Designing an antibody Fv against a mycobacteriophage gene 61 protein

Our target is the gene 61 protein of a Mycobacterium phage: MRRVLITGSRVWKDRTTVWDALADELHRSPYGLVVVHGGARGADDIADRWAWGMRQEGFNVTPELHRADWEWHGKKAGVLRNIEMVRAGADVCLAFPLGRSVGTRHCMREAQKAGIPVINFGDKP

We start from this Fv, numbered sequentially along each chain: VH: QVQLVQSGAEVKKPGASVKVSCKAFGYTFILYLIHWVRQAPGQGLEWVGWIKPYDGNTNYAQKFQGRVTMTRDTSISTAYMELSRLRSDDTAVYYCARSYLFFLDFFIWGQGTMVTVSS VL: DIQMTQSPSSVSASVGDRVTIACRASESVGNNLNWYQQRPGKAPQLLIYAASDLESGVPSRFSGSGSGTDFTLTINSLQPEDFATYYCQQSGKYPFTFGGGTKLEIK

Predicted structure:
């Protein structure tokens, strides 16, 4: 199954950009799609909604949630979650940064280091 | 660029049939719905139905049941609407429009096809 | 069928004005209410979905509110390109139905 890593701003609101990008990835996948995300608001939530909507329509789409453990890791939780998601593996990273988006850009850099192609749909650095 | 491009204007006599095409560009045709909506001259909008290109399933407004047939050809990313036993009050611009499968708003529209039914 | 009633049927306004358009459904549609703009000779374009959410690329001067049966489209600080006809549409129950339209004209 093709694995798509989602990272993006917690204030991302443009569902069309996220959903159309995911539909294109599903089309490229002969066996289905895994949507890997961190469970945050914004881009993650929009992607999760698409995954469940397509699943209800009978498509082989599986959300894979990696929540940050803020209680155990404190300020490091977001960074550790991003490293975990990248280590779980992905065929592509779809990024939706707005402004600084420190967490999003961290995830983008980790994906690049791991050899995962990153497609940026948001603000440039 | 995401776009829906429709076939050209048609002039028909009462009792005939018309088949309008809607070709999709720039997106994955089978993963979205195609709706058909018509607008009589100087009037508002009327939903005719939808087709799911993935499997060919359709849903027609009851008013058109028995007279409308929606089909598609996934190899050329094209949807079709055929309306039979035409009468003068079928004169309208016929639009195709795209929605998500699970969220039924019409966010991309074709340019419209004028169908004129006159005796 | 759910009947959608728009008011007013037309309104005259100037660039910079604030305009409010109302839409009433004959029975509850929850938040399954969309707003479209149609310029003369053009296809409709989606402005607002789910009663209040802006579609991608729609200027922030457009806003939608309401739920159930009563809905409002508001346009703040009208621009020349906003003079068009506006339609509400419910997607809560088949068949999907549209309001009769509100024509917004330059004063």
């Amino acid at each position: 199954m093709r694995r798509v890593l989602i990272t993006g701003s917690r204030v991302w609101k443009d569902r069309t950009t996220v959903w159309d990008a995911l539909a294109d990835e599903l089309h490229r996948s002969p066996y289905g799609l895994v949507v890997v995300h961190g469970g945050a608001r914004g881009a993650d939530d929009i992607a999760d909604r698409w995954a469940w909507g397509m699943r209800q329509e009978g498509f082989n789409v599986t959300p894979e949630l990696h929540r940050a453990d803020w209680e155990w890791h404190g300020k490091k939780a977001g960074v550790l979650r991003n490293i975990e998601m990248v280590r779980a593996g992905a065929d592509v990273c779809l990024a939706f940064p707005l402004g600084r988006s420190v967490g999003t850009r961290h995830c983008m850099r980790e994906a690049q280091k791991a050899g995962i192609p990153v497609i940026n749909f948001g603000d440039k650095p | 660029q995401v776009q829906l491009v429709q076939s050209g204007a048609e002039v028909k006599k009462p009792g005939a049939s018309v088949k309008v095409s809607c070709k999709a560009f720039g997106y994955t045709f089978i993963l979205y719905l195609i709706h058909w909506v018509r607008q009589a001259p100087g009037q508002g909008l009327e939903w005719v139905g939808w087709i799911k290109p993935y499997d060919g399933n359709t849903n027609y407004a009851q008013k058109f049941q028995g007279r409308v047939t929606m089909t598609r050809d996934t190899s050329i990313s094209t949807a079709y609407m055929e309306l039979s036993r035409l009468r003068s009050d079928d004169t309208a611009v016929y639009y195709c429009a795209r929605s998500y499968l699970f969220f039924l708003d019409f966010f991309i529209w074709g340019q419209g096809t004028m169908v004129t039914v006159s005796s | 069928d759910i009947q959608m009633t728009q008011s007013p049927s037309s309104v005259s306004a100037s660039v910079g004005d604030r305009v409010t358009i109302a839409c009433r459904a004959s029975e509850s549609v929850g938040n399954n209410l969309n707003w479209y703009q149609q310029r003369p000779g053009k296809a409709p374009q989606l402005l607002i979905y789910a009663a209040s959410d802006l579609e991608s690329g729609v200027p922030s001067r457009f806003s939608g509110s309401g739920s159930g049966t009563d809905f409002t489209l508001t346009i703040n600080s009208l621009q020349p390109e906003d003079f068009a006809t506006y339609y509400c549409q419910q997607s809560g129950k088949y068949p999907f139905t549209f309001g009769g339209g509100t024509k917004l004209e330059i004063k």

Every structure and binding outcome here is a prediction, with no experiment behind it.

The first mutant is heavy R98M with light Y49A. Heavy R98 forms a salt bridge with target D20, and light Y49 rests against target R15. Applied to the starting design, the pair is predicted to disfavor binding, so we drop it. The methionine has no lasting contact, and the alanine only grazes target R15. Losing either the charge pair or the aromatic packing could be responsible.

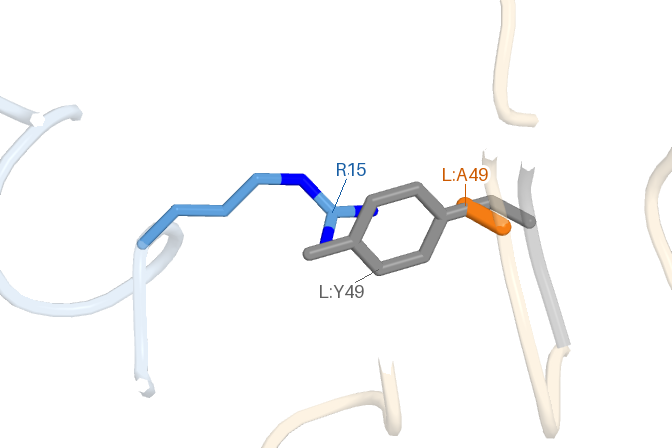
Light Y49A beside target R15, with the old side chain gray, the new one orange and the target blue. Dashes in these pictures mark polar contacts in a single prediction; the discussion ignores those that don't recur across predictions.

Next comes heavy K52L/L101I with light D53T. Heavy K52 pairs with target E57, heavy L101 lies against target M54, E57 and F59, and light D53 has no steady partner. Predicted affinity turns out slightly higher, making this the running best. The isoleucine keeps the leucine's neighbors, while heavy L52 and light T53 make no stable contact. The salt bridge to target E57 seems dispensable, but the contacts do not explain the gain.

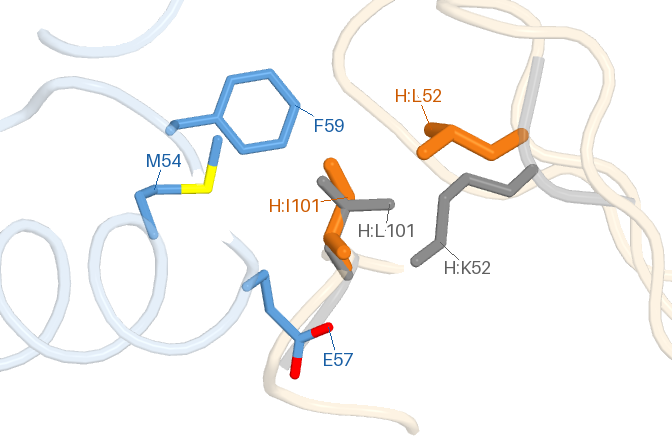
Heavy K52L/L101I with target M54, E57 and F59.

Now take heavy Y100K/I101F/F106Q. Heavy Y100 leans on target W19 and hydrogen-bonds to target D20, heavy I101 covers target M54, E57 and F59, and heavy F106 has no regular contact. This mutant's expected affinity falls far below the running best, and we set it aside. It cannot be placed reliably on the target, so we have no new contacts to interpret and cannot single out a substitution.

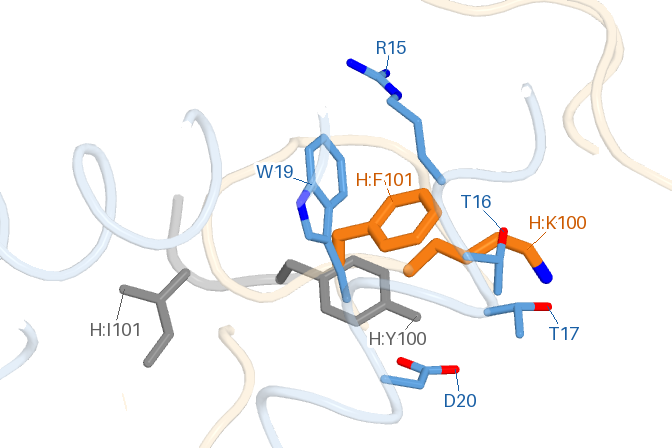
Heavy Y100K/I101F, with the old binder overlaid on the new pose, near target R15, W19 and D20.

Heavy Y100K returns in heavy L31V/Y32D/Y100K. In CDR-H1, heavy L31 touches target A23, L26, H27 and F59, while heavy Y32 meets target A23 and, like heavy Y100, hydrogen-bonds to target D20. The modelled interface is far worse than that of the running best, which stands. The lysine does form a salt bridge with target D20, but the new aspartate puts a negative charge beside that same residue. The valine reaches only target M54 and F59, which heavy I101 gives up. Repulsion and thinner packing plausibly outweigh the new bridge.

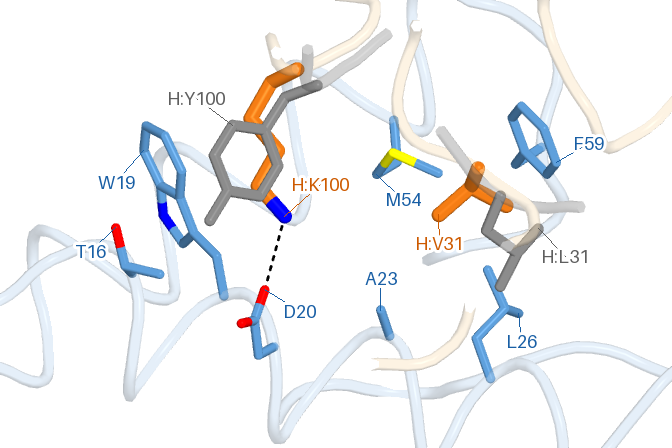
Heavy L31V/Y100K among target W19, D20, A23, M54 and F59.

Consider heavy F102Y/D105Y, both in CDR-H3. Heavy F102 nestles among target W19, W50, G53 and M54, and heavy D105 pairs with target R15. Applied to the running best, these substitutions are predicted to disfavor binding strongly, and neither is kept. No dependable bound arrangement emerges. A hydroxyl may be unwelcome in that nonpolar pocket, or the lost charge pair may matter more.

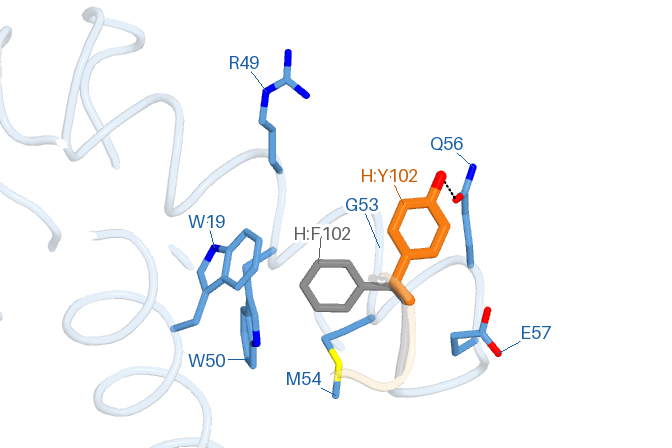
Heavy F102Y amid target W19, W50, G53 and M54.

Heavy Y100I/F102V replaces the tyrosine that spans target W19 and D20 and the phenylalanine in the neighboring pocket. Computed affinity turns out much lower, so the running best is unchanged. Again the pose is too uncertain to read. These smaller, branched side chains may cover target W19 less well than rings do, and an isoleucine side chain cannot hydrogen-bond to target D20.

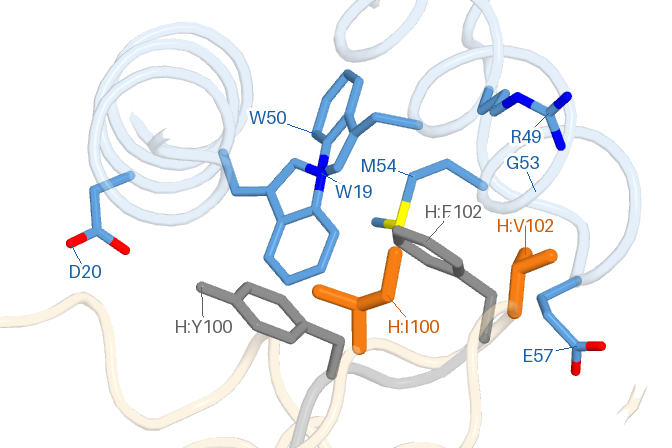
Heavy Y100I/F102V with target W19, D20, W50 and M54.

We turn to heavy L31I/Y100L/F103Y. Heavy L31 sits on the patch around target L26, heavy Y100 engages target W19 and D20, and heavy F103 touches target R15 and W19. With this mutant, predicted affinity drops sharply relative to the running best, and we discard it. Heavy L100 and Y103 each contact only target W19, and heavy I31 trades target L26 and H27 for M54. The lost hydrogen bond from heavy position 100 is a reasonable suspect, though it is not tested alone.

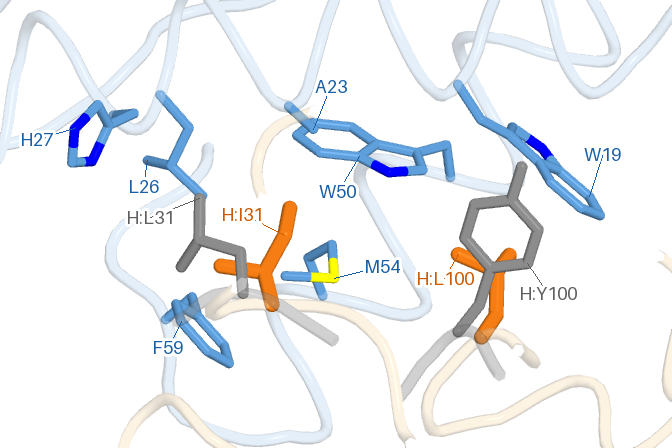
Heavy L31I/Y100L near target W19, A23, L26, M54 and F59.

The next mutant joins heavy F107N to light N32K, at positions with no steady hold on the target. Its predicted interface is slightly better, and it becomes the running best. The new asparagine just brushes target R15, and the lysine finds no lasting partner. Elsewhere, heavy Y100 gains a hydrogen bond to target T16, light S56 settles against target D14, and heavy F103 leaves target R15. The benefit may be indirect, through small adjustments of the loops.

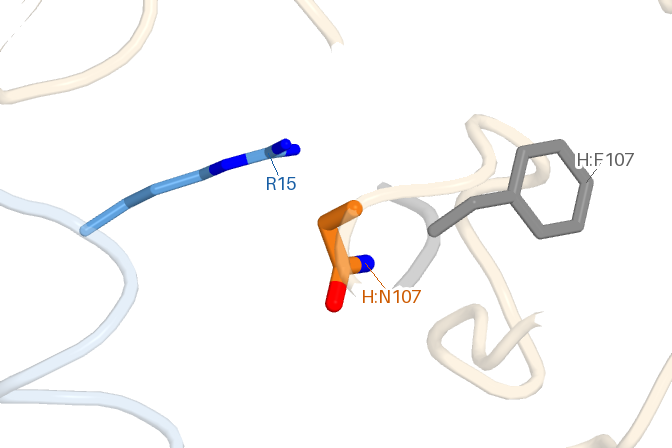
Heavy F107N next to target R15.

With heavy Y32M/F102V, we change the tyrosine on target D20 and A23 and the ring in the pocket by target W50. Applied to the running best, the pair is expected to disfavor binding and is not carried forward. The methionine touches target D20 without the hydrogen bond. The valine keeps the phenylalanine's neighbors but probably fills the space less completely. Either change could account for the decline.

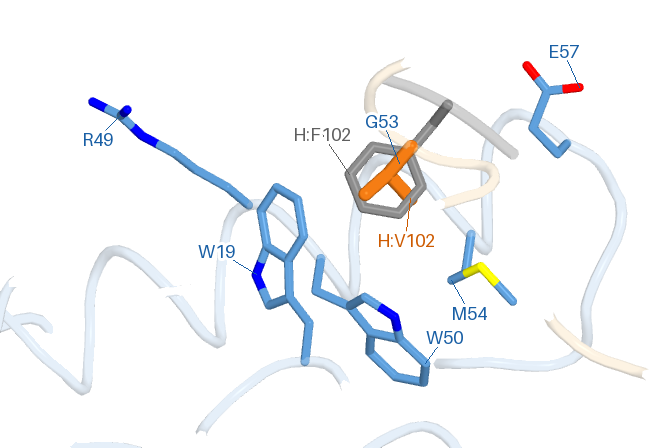
Heavy F102V among target W19, W50, G53 and M54.

Over in CDR-L2, we have light E55W/S56H. Light E55 makes a salt bridge with target R15, and light S56 lies against target D14. Modelled affinity turns out far lower, so we keep the running best. The histidine still meets target D14, but the tryptophan merely skims target R15 and T16. The likeliest reading is that a bulky neutral ring is a poor replacement for the arginine's acidic partner.

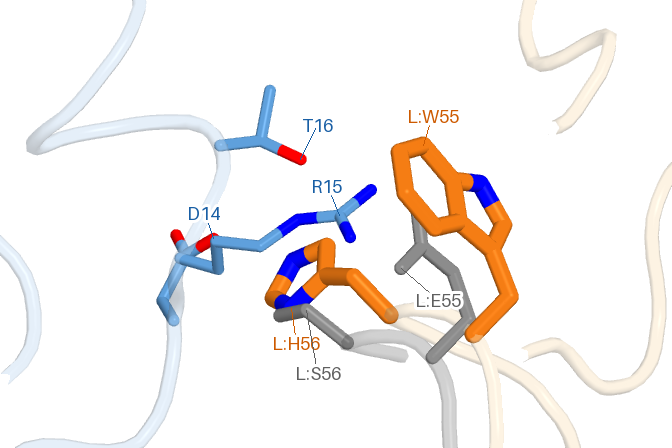
Light E55W/S56H with target D14, R15 and T16.

Heavy L31Y/R98N alters the leucine now on target A23, L26 and F59 and the arginine paired with target D20. This mutant's predicted affinity decreases relative to the running best, and we leave it behind. The tyrosine spreads further, adding target H27 and M54, while the asparagine loses touch with the target. As with heavy R98M, a missing salt bridge accompanies the decline, which suggests that broader packing nearby does not make up for it.

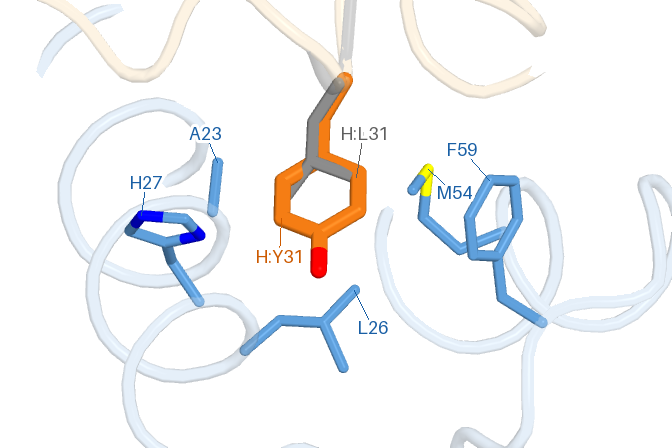
Heavy L31Y beside target A23, L26, H27, M54 and F59.

Now look at heavy Y54L/F103M. Heavy Y54, in CDR-H2, rests on target F59, and heavy F103 on target W19. The computed interface is better, giving us a new running best. Each new side chain keeps its predecessor's partner, and heavy Y100 loses its hydrogen bond to target T16, so the contacts offer no clear explanation. Perhaps flexible nonpolar side chains fit these target rings more comfortably.

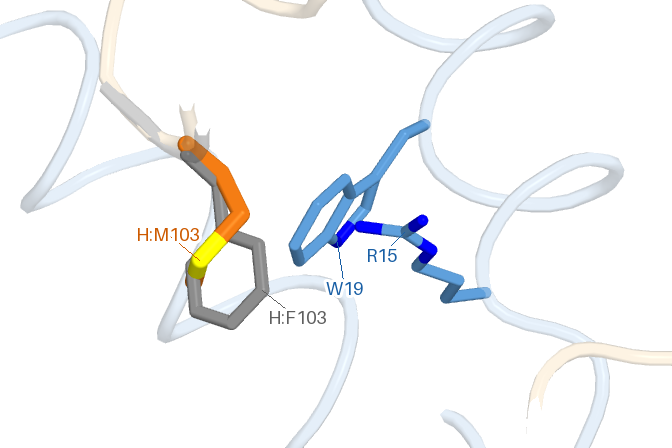
Heavy F103M near target R15 and W19.

Then we have heavy D105W with light E55D/S56H. Heavy D105 and light E55 both form salt bridges with target R15, and light S56 touches target D14. Applied to the running best, the set is predicted to disfavor binding heavily, and we drop it. The tryptophan lies against target W19, the histidine stays on target D14, and the shorter light D55 apparently cannot reach the arginine. Light Y49 gains a hydrogen bond to target R15, probably too little to replace the lost charge pairing.

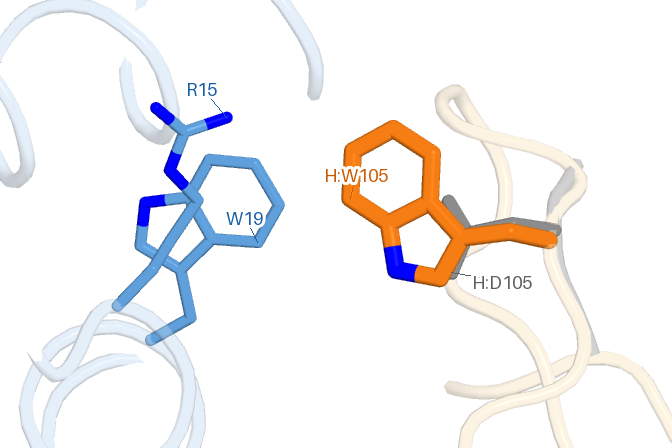
Heavy D105W with target R15 and W19.

Take heavy Y32F with light Y49K. Heavy Y32 hydrogen-bonds to target D20 and touches target A23, while light Y49 lies along target R15. The predicted interface is far worse, and the running best stays. No trustworthy pose emerges, so we can only reason from chemistry: phenylalanine lacks the bonding hydroxyl, and lysine would bring a positive charge close to the target's arginine.

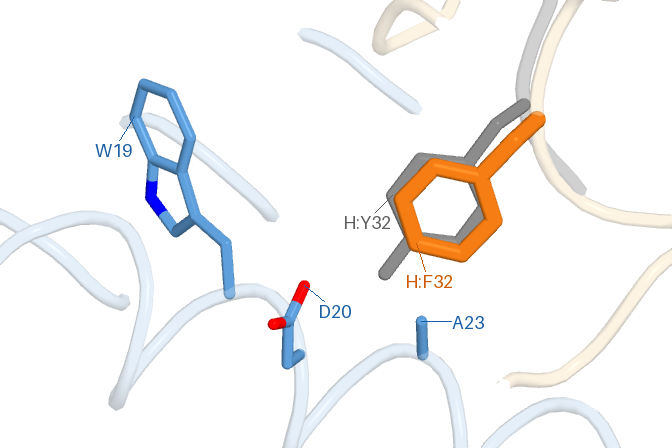
Heavy Y32F near target W19, D20 and A23.

The overall best design therefore carries heavy K52L/Y54L/L101I/F103M/F107N and light N32K/D53T. It is predicted to bind far better than the start, and its interface is modelled with confidence.

Here is its sequence: VH: QVQLVQSGAEVKKPGASVKVSCKAFGYTFILYLIHWVRQAPGQGLEWVGWILPLDGNTNYAQKFQGRVTMTRDTSISTAYMELSRLRSDDTAVYYCARSYIFMLDFNIWGQGTMVTVSS VL: DIQMTQSPSSVSASVGDRVTIACRASESVGNKLNWYQQRPGKAPQLLIYAASTLESGVPSRFSGSGSGTDFTLTINSLQPEDFATYYCQQSGKYPFTFGGGTKLEIK

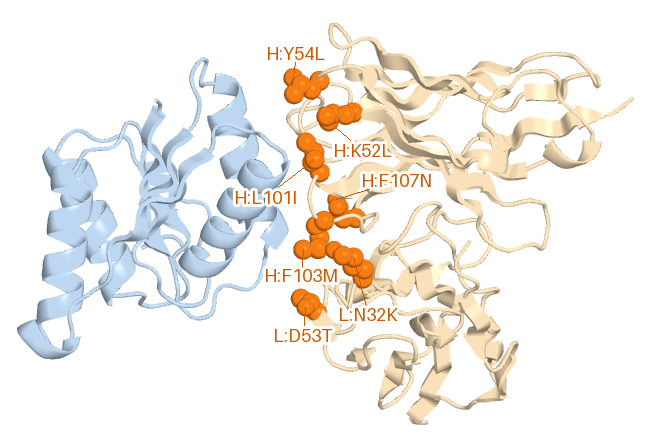
The final complex, with the target pale blue, the binder pale orange and the side chains that differ from the start as orange spheres.

So what does this target want from a binder? Since the substitutions always come in groups, the lessons for single positions are inferences. The predictions favor matching partners for target D20 and R15. For the aspartate, that means a positive charge at heavy R98 and hydrogen-bonding tyrosines at heavy Y32 and Y100. For the arginine, it means acids that reach it, heavy D105 and light E55, with the ring of light Y49 alongside.

On the nonpolar surface, the predictions favor keeping heavy F102 among target W19, W50, G53 and M54, and heavy L31 on target A23, L26, H27 and F59. Medium-sized hydrophobic side chains suit the flanks, with heavy L54 and I101 on target F59 and heavy M103 on target W19, and the salt bridge to target E57 appears optional. The predictions argue against changing the rings at heavy positions 32, 100 and 102, removing the charged partners of target D20 or R15, or placing a like charge beside either.